Q: How can a small protein grip the exposed edge of a β-strand, where backbone groups need hydrogen-bond partners and nearby side chains mix greasy and charged surfaces? The site belongs to a nucleotide-binding universal stress protein of the UspA family, from Flavobacteriaceae.

The target is: MKNYKYKILVLSDLKNTADTMLKSTISLAKMIDGEIDFLCVKKPSEIVKKENQLSAMRVINEEHFTAKKEILNLIKPVSEAYSIKINHTLSYGNVKSEIGKYIKEHQPDIIVLGKRKSKGFNLLGDNITQFVLNNHAGTIMISTNKNALEPDKKLSLGILNDIKETSNLEFTKNLLENTHKPLKSFKLVKNSNEKNQVSLNDMETVEYVFEENDNAIKNISNYLSKSNINLLCIDRENEKNKNSKHVLKSDINNLINNFNVSLLLTNGHQLKLK

The starting minibinder is: MKTAEELMKEGYIQGPEIDEKTNSVKLFFPKIILIIKAPDKSKTFEERQRILAKYYQEVAEQIEKEEKEKQ

Predicted structure:
């Protein structure tokens, strides 16, 4: 049995983006030596009341079999194509409660979510993202369908602001070793005349520096697309600093809503404990 | 579409500022500062110029696109 360094939890409702999200997760897992757990939670309220207990039991069993078959049909092709084991769990109950219970019991290092489409009303995904942000202090990947990570291909990594304090971590080194060069860095500064901050040592980089204003997030998003970035790394940690930390912390939901690339919201403090 | 070199001659782009300690080059566009670390000094002059020009051109194209969208 392999002894993996990181535990990765993928949360899915089995909707359209699950295949792409699994491929992105496999890509990450191969770079960092991660074990993949796939969790699907179903609501019991989808069960129709029946005239008797036997008929209700039959409907419950049919729904379980169908859901289990859907999970296997999703997982088996990608697991075989990329030669990686994906553990799976099907749970029933309140979605947030079951996710919270799973997180507490299994203590994943990384949680992967799919980004919801901005069109149409579907509140379930939005609520789950905020729940995970509030209940998982560790690393979170928010996966998108467009320009997604692909297994066994080099990453096109972008860094939002600085990762200098975490650059020596094995997790970070694994990402940097697996990305196209030059490394792309995107910085927000309060004043265009602020002293230039040192990029990662000994690495070829291109740094795009923007003055902090109402359009800065949109401008960064445009350059992310132009640069074909497929994963943007963002430090979610609290740091001793002047004011930049408040901007990042208060803007996480804004970043999720405005960036169309997959996001990796890292916690360097938690990564140091591994 | 104008190249980054053409934009420099027209004064639209300021620079380059070279920092030998960090082996980096800064370019100042109207709304963005581009900092390029390590065109490899071992490369030929032509190779280094082509690498720098690629990134200059990417930013220039984005700025031109943004200006057209405002009009």
């Amino acid at each position: 049995m392999k002894n993996y360094k990181y535990k990765i939890l993928v949360l899915s409702d089995l909707k359209n983006t699950a295949d792409t999200m699994l491929k992105s997760t496999i890509s990450l897992a191969k770079m960092i030596d991660g074990e993949i757990d796939f969790l699907c939670v179903k609501k019991p309220s989808e069960i129709v009341k029946k005239e008797n207990q036997l008929s209700a039991m039959r409907v419950i069993n049919e729904e379980h079999f169908t859901a289990k078959k859907e999970i296997l049909n999703l997982i088996k092709p990608v697991s075989e194509a990329y030669s990686i084991k994906i553990n799976h769990t099907l749970s029933y109950g309140n979605v947030k409660s079951e996710i919270g219970k799973y997180i507490k019991e299994h203590q994943p290092d990384i949680i992967v979510l799919g980004k919801r489409k901005s069109k149409g009303f579907n509140l379930l995904g939005d609520n789950i993202t905020q729940f995970v942000l509030n209940n998982h202090a560790g690393t979170i990947m928010i996966s998108t369908n467009k320009n997604a990570l692909e297994p066994d291909k080099k990453l096109s990594l972008g860094i939002l602001n600085d990762i200098k304090e975490t650059s020596n971590l094995e997790f970070t080194k694994n990402l940097l070793e697996n990305t196209h060069k030059p490394l792309k860095s995107f910085k927000l500064v309060k004043n265009s005349n602020e002293k230039n901050q040192v990029s990662l040592n000994d690495m070829e980089t291109v740094e795009y520096v923007f003055e902090e204003n109402d359009n800065a997030i949109k401008n960064i998003s445009n350059y992310l697309s132009k640069s074909n970035i497929n994963l943007l790394c963002i430090d979610r940690e609290n740091e001793k600093n002047k004011n930049s930390k408040h901007v990042l912390k208060s803007d996480i939901n804004n970043l999720i809503n405005n960036f169309n690339v997959s996001l990796l919201l890292t916690n360097g403090h938690q990564l140091k404990l591994k | 579409m104008k190249t980054a070199e053409e934009l420099m001659k027209e004064g639209y782009i300021q620079g380059p500022e070279i920092d030998e300690k960090t082996n980096s080059v800064k370019l100042f566009f109207p709304k963005i500062i581009l900092i390029i670390k390590a065109p490899d000094k071992s490369k030929t002059f032509e190779e280094r110029q082509r690498i720098l020009a690629k990134y200059y051109q990417e930013v220039a194209e984005q700025i031109e696109k943004e200006e057209k969208e405002k009009q």

A: Every structure here is computed, and every binding outcome is inferred from those structures rather than measured. The binder lays its third strand along target T205 to V209, while its second helix covers neighbouring side chains. Residues numbered up to 71 are the binder's, and higher numbers are the target's. Each variant is compared with the parent, the best design so far.

Q: Strand residue I32 rests on Y208, F210 and Y223, I36 on V206, and helix residue E58 on K226. What do I32E, I36D and E58P do to predicted binding?

A: They impair it severely, leaving no reliable pose. Charges probably suit these greasy contacts poorly, and proline may disrupt the helix.

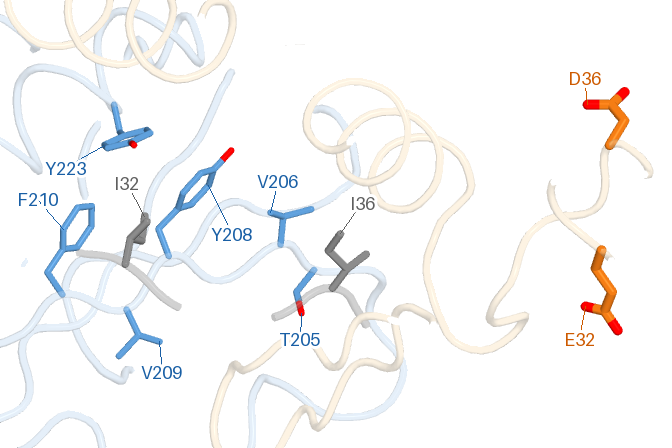
I32E and I36D overlaid on the earlier pose near V206, Y208, F210 and Y223, with old side chains gray, new ones orange and target residues blue. Dashes in these pictures mark polar contacts in a single prediction; a bond that most other predictions lack is treated as absent in the text.

Q: Consider Y55L, where the helix tyrosine touches P182, K184 and V206. Does it raise, lower or preserve predicted binding?

A: Preserves it. Leucine reaches only V206, which may be enough, and K37 gains a hydrogen bond to the S199 backbone.

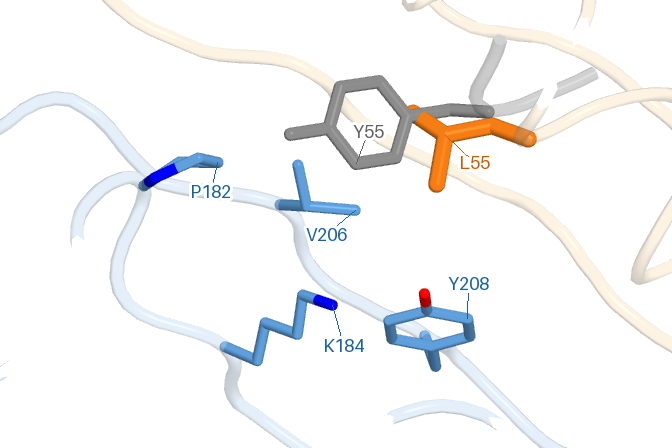
Y55L beside P182, K184, V206 and Y208.

Q: I35 touches E207 and V209, I36 touches V206, and helix residue E66 grazes N219. Is predicted binding tighter, looser or the same with I35V, I36L and E66L?

A: About the same. V35 loses V209 but keeps its backbone bond to E207, and L36 still covers V206. L66 meets Y223 and K226, perhaps offsetting the lost contacts of E61 and Q62 there.

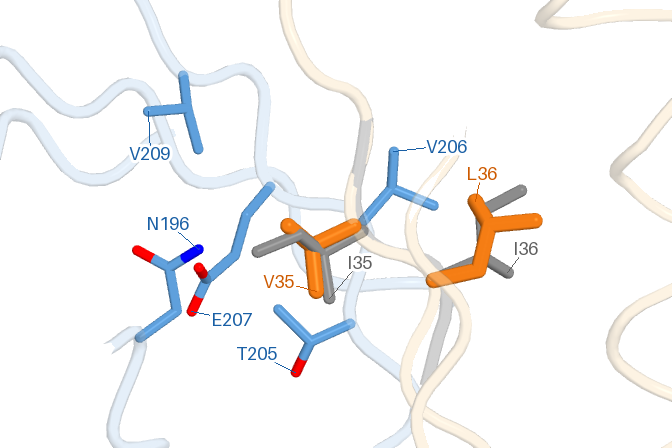
I35V and I36L near V206, E207 and V209.

Q: Loop residue A38 only brushes E204. Briefly: A38L and predicted binding?

A: Improves it greatly, making this the parent. Leucine itself still hardly reaches E204, but L34 now meets V206 and E58 meets Y208. The benefit may be indirect, through better seating of the binder.

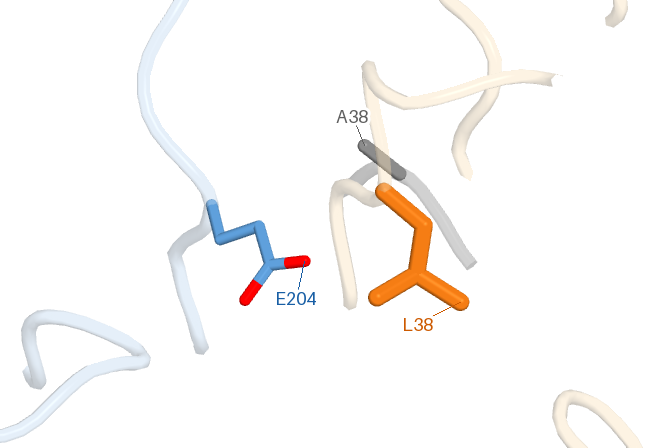
A38L beside E204.

Q: L34 lies against V206 and Y208, I35 pairs with E207, and E58 hydrogen-bonds to Y208 and S227. How does L34G, I35K, E58I compare with the parent in predicted affinity?

A: It falls far short, with no dependable pose. Glycine removes a hydrophobic contact and probably loosens the strand, though the other changes may contribute.

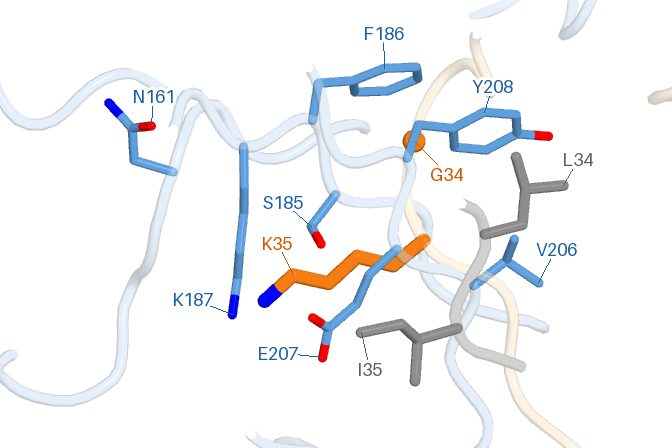
L34G and I35K overlaid on the earlier pose near V206, E207 and Y208.

Q: In the loops, K31 grazes V209 and F210, and D40 grazes E204. Up, down or flat: how do K31I and D40R affect predicted binding?

A: Sharply down. I31 and R40 only skim F210 and D202, respectively, while the L34–V206, P39–M203 and E58–S227 contacts disappear. Altered loops may unseat the binder.

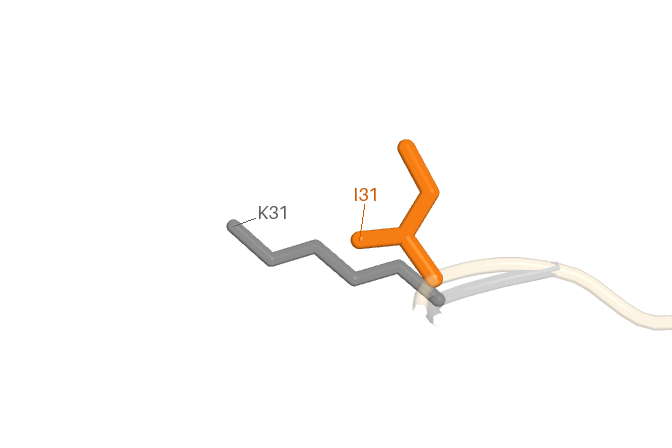
K31I, with no target residue close enough to draw.

Q: D19, on the first strand, brushes V198. K37 pairs with T205, touches N201 and hydrogen-bonds to the S199 and L200 backbones. What do D19N and K37R do to predicted binding?

A: They enhance it, and both carry forward. N19 has no lasting contact. R37 keeps the pairing, lies against V198 and N201, and bonds to the N201 backbone. Its broad guanidinium group plausibly suits this loop, although the changes are not separated.

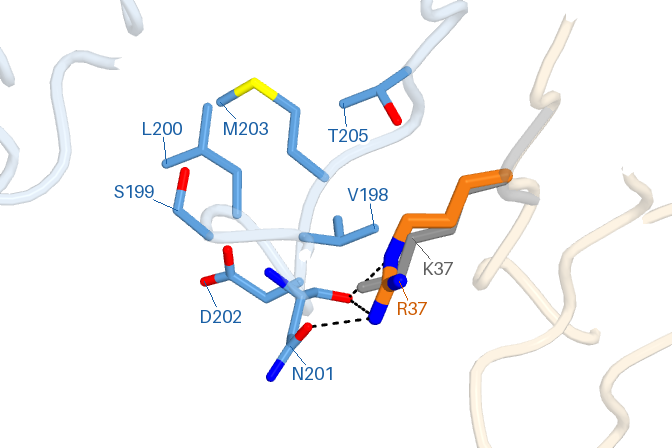
K37R beside V198, S199, L200, N201 and T205.

Q: Consider L34I and D40E, where L34 covers V206 and Y208 and D40 sits near the like charge of E204. Do they raise, lower or preserve predicted binding?

A: They lower it. I34 keeps only Y208, E40 has no stable contact, and both the R37–N201 hydrogen bond and the K43–E204 salt bridge vanish. Isoleucine's earlier branching may fit less well.

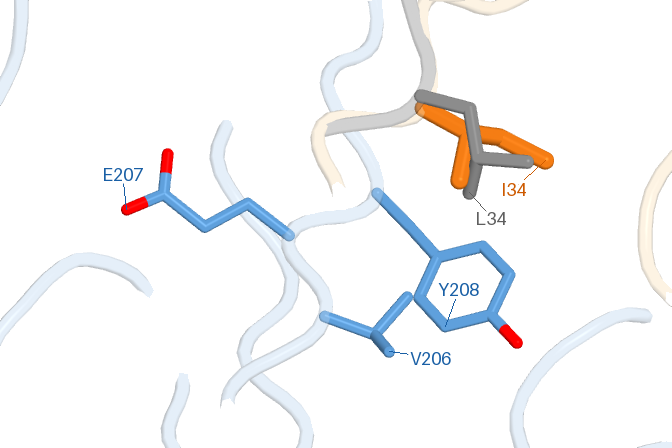
L34I beside V206, E207 and Y208.

Q: Loop residue K43 forms that salt bridge, and E58 bonds to Y208 and S227. What is the predicted verdict on K43Y with E58L: tighter, looser or the same?

A: Much the same. Y43 hydrogen-bonds to E204, and L58 leans on Y223 and K226. The new contacts apparently compensate for the old.

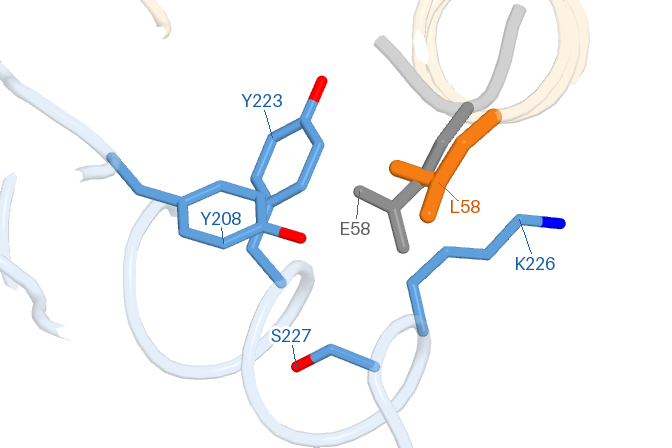
E58L among Y208, Y223, K226 and S227.

Q: I33 pairs with V209, and R37 holds T205 and the N201 loop. Briefly: I33G with R37Q and predicted binding?

A: Impairs it. The strand slips two residues, pairing G33 with E211 and Q37 with E207, and I32 leaves its aromatic partners. Flexible glycine, the loss of arginine, or both may allow the slide.

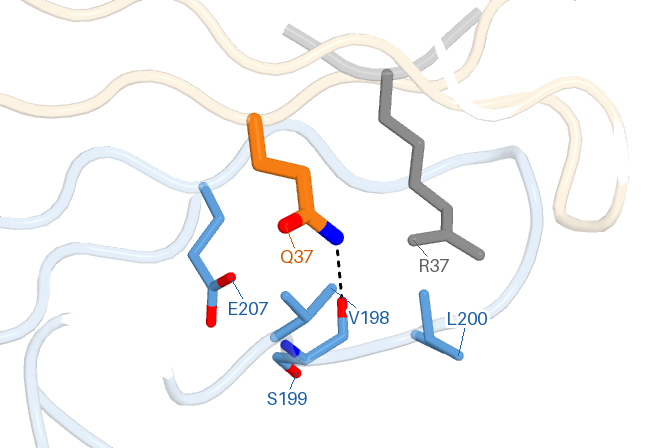
R37Q near V198, S199, L200 and E207, with the old binder overlaid on the new pose.

Q: R48, in the second helix, has no persistent target contact. How does R48K compare with the parent in predicted affinity?

A: It matches closely. Lysine also stays clear of the target and keeps the charge, so little probably changes.

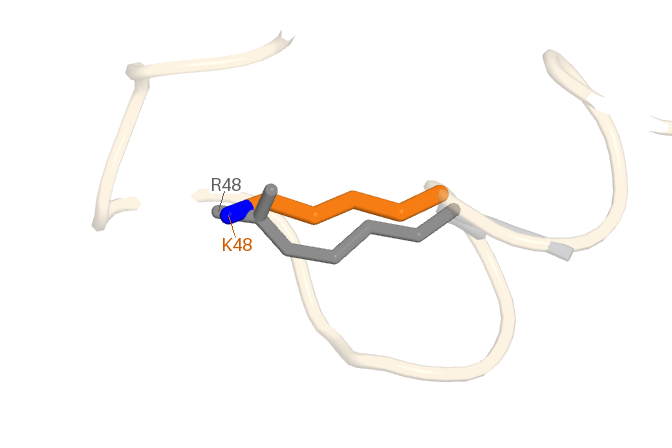
R48K, with no target residue within drawing range.

Q: L34 sits mid-strand against V206 and Y208. Is predicted binding up, down or flat with L34P?

A: Far down, with no trustworthy pose. Proline lacks an amide hydrogen and restricts the backbone, so it probably distorts the pairing strand.

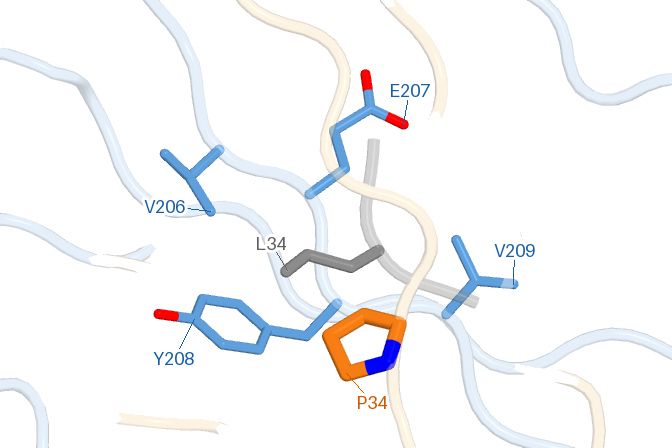
L34P overlaid on the earlier pose beside V206 to V209.

Q: I33 bonds to the V209 backbone, and Y55 touches P182, K184 and V206. What do I33Y and Y55I do to predicted binding?

A: They impair it greatly. Y33 keeps the bond and adds packing on V209, I55 retains only V206, and E58 loses its Y208 packing and S227 bond. Leucine at 55 was tolerated with the same reduced reach, so isoleucine's poorer fit in helices, or the bulk of Y33, may matter.

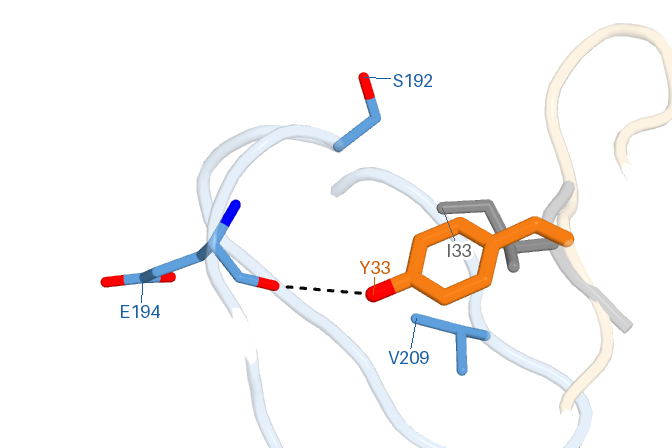
I33Y near S192, E194 and V209.

Q: Consider I32M and I36E, where I32 meets Y208, F210 and Y223 and I36 covers V206. Do they raise, lower or preserve predicted binding?

A: They lower it steeply. M32 keeps the same partners, but E36 abandons V206 and sits near E204, while R37 loses its N201 bond. Charge repulsion and lost packing are the likelier causes.

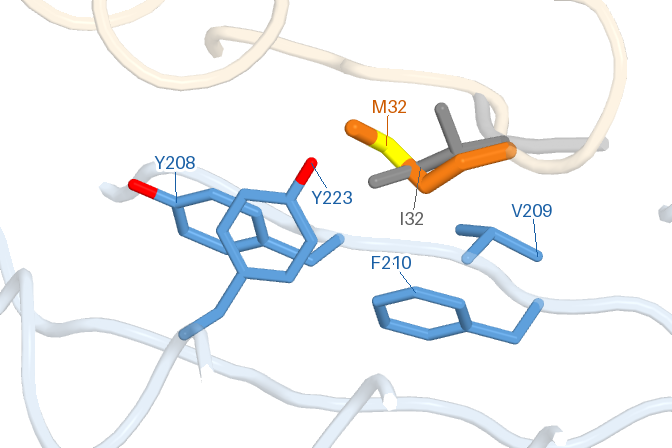
I32M against Y208, F210 and Y223.

Q: K26, on the second strand, now lacks a steady contact, I33 pairs with V209, and R37 grips the N201 loop. Is predicted binding tighter, looser or the same with K26Y, I33V and R37E?

A: Far looser, and no convincing pose emerges. Glutamate cannot donate arginine's side-chain hydrogen bonds and may be repelled by this acidic stretch, though it is not tested alone.

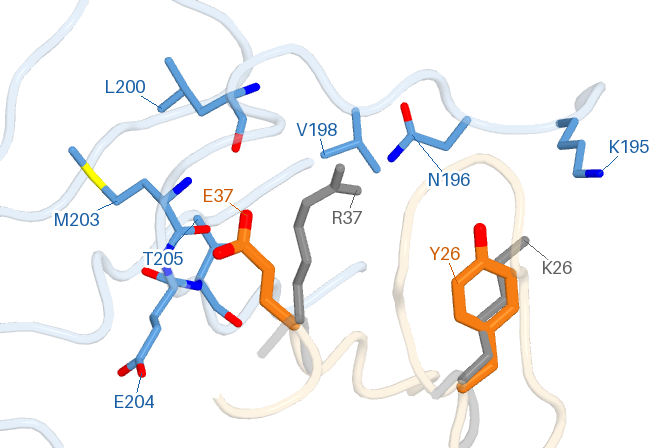
R37E and K26Y overlaid on the earlier pose near N196, V198, E204 and T205.

Q: Loop residue I13 and helix residue Q57 have no lasting target contacts, while R37 touches V198 and N201. Briefly: I13Q, R37K, Q57L and predicted binding?

A: Impairs it. Q13 and L57 stay clear, K37 keeps only its T205 pairing, and Y55 loses P182 and K184. This supports arginine at 37 without isolating it.

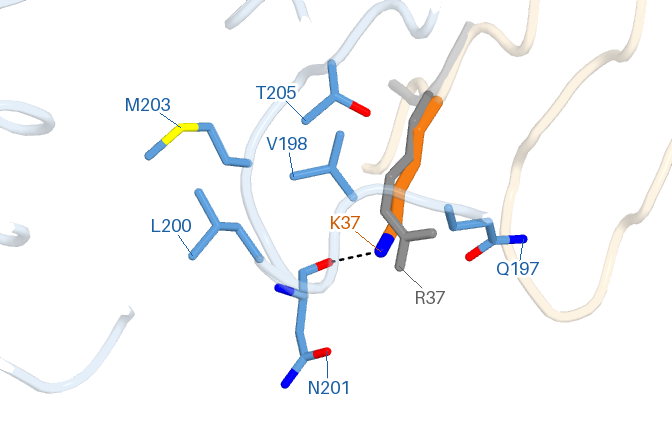
R37K near V198, L200, N201 and T205.

Q: Y12 in a loop, P16 in the first strand and E67 in the second helix all lack steady target contacts. How does Y12L, P16E, E67K compare with the parent in predicted affinity?

A: It outperforms the parent and replaces it. None of the new residues holds the target either, so contacts do not explain the gain.

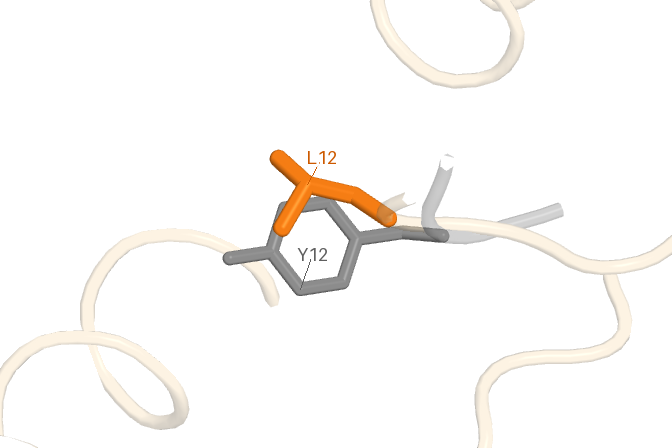
Y12L, with no target residue near enough to show.

Q: Which design is best overall?

A: That one, carrying Y12L, P16E, D19N, K37R, A38L and E67K. It is predicted to bind far better than the start, with a confidently modelled interface.

Its sequence is: MKTAEELMKEGLIQGEEINEKTNSVKLFFPKIILIIRLPDKSKTFEERQRILAKYYQEVAEQIEKEKKEKQ

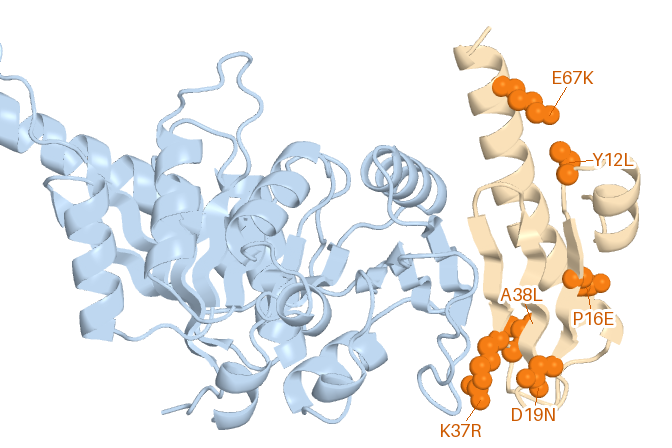
The final complex, with the target pale blue, the binder pale orange and changed side chains as orange spheres.

Q: What does this target want from a binder?

A: The predictions favor an intact strand pairing binder positions 33, 35 and 37 with target V209, E207 and T205. Hydrophobic side chains alternate with these: isoleucine at 32 against Y208, F210 and Y223, leucine at 34 against Y208, and isoleucine or leucine at 36 over V206. Arginine at 37 and leucine at 38 are favored beside the target's loop. There is more latitude at 43, where lysine or tyrosine engages E204, and in the helix, where leucine can replace Y55 or E58.

The predictions argue against proline or glycine in the pairing strand and acidic residues at 32, 36 or 37. Apart from proline at 34, those warnings rest on combined changes.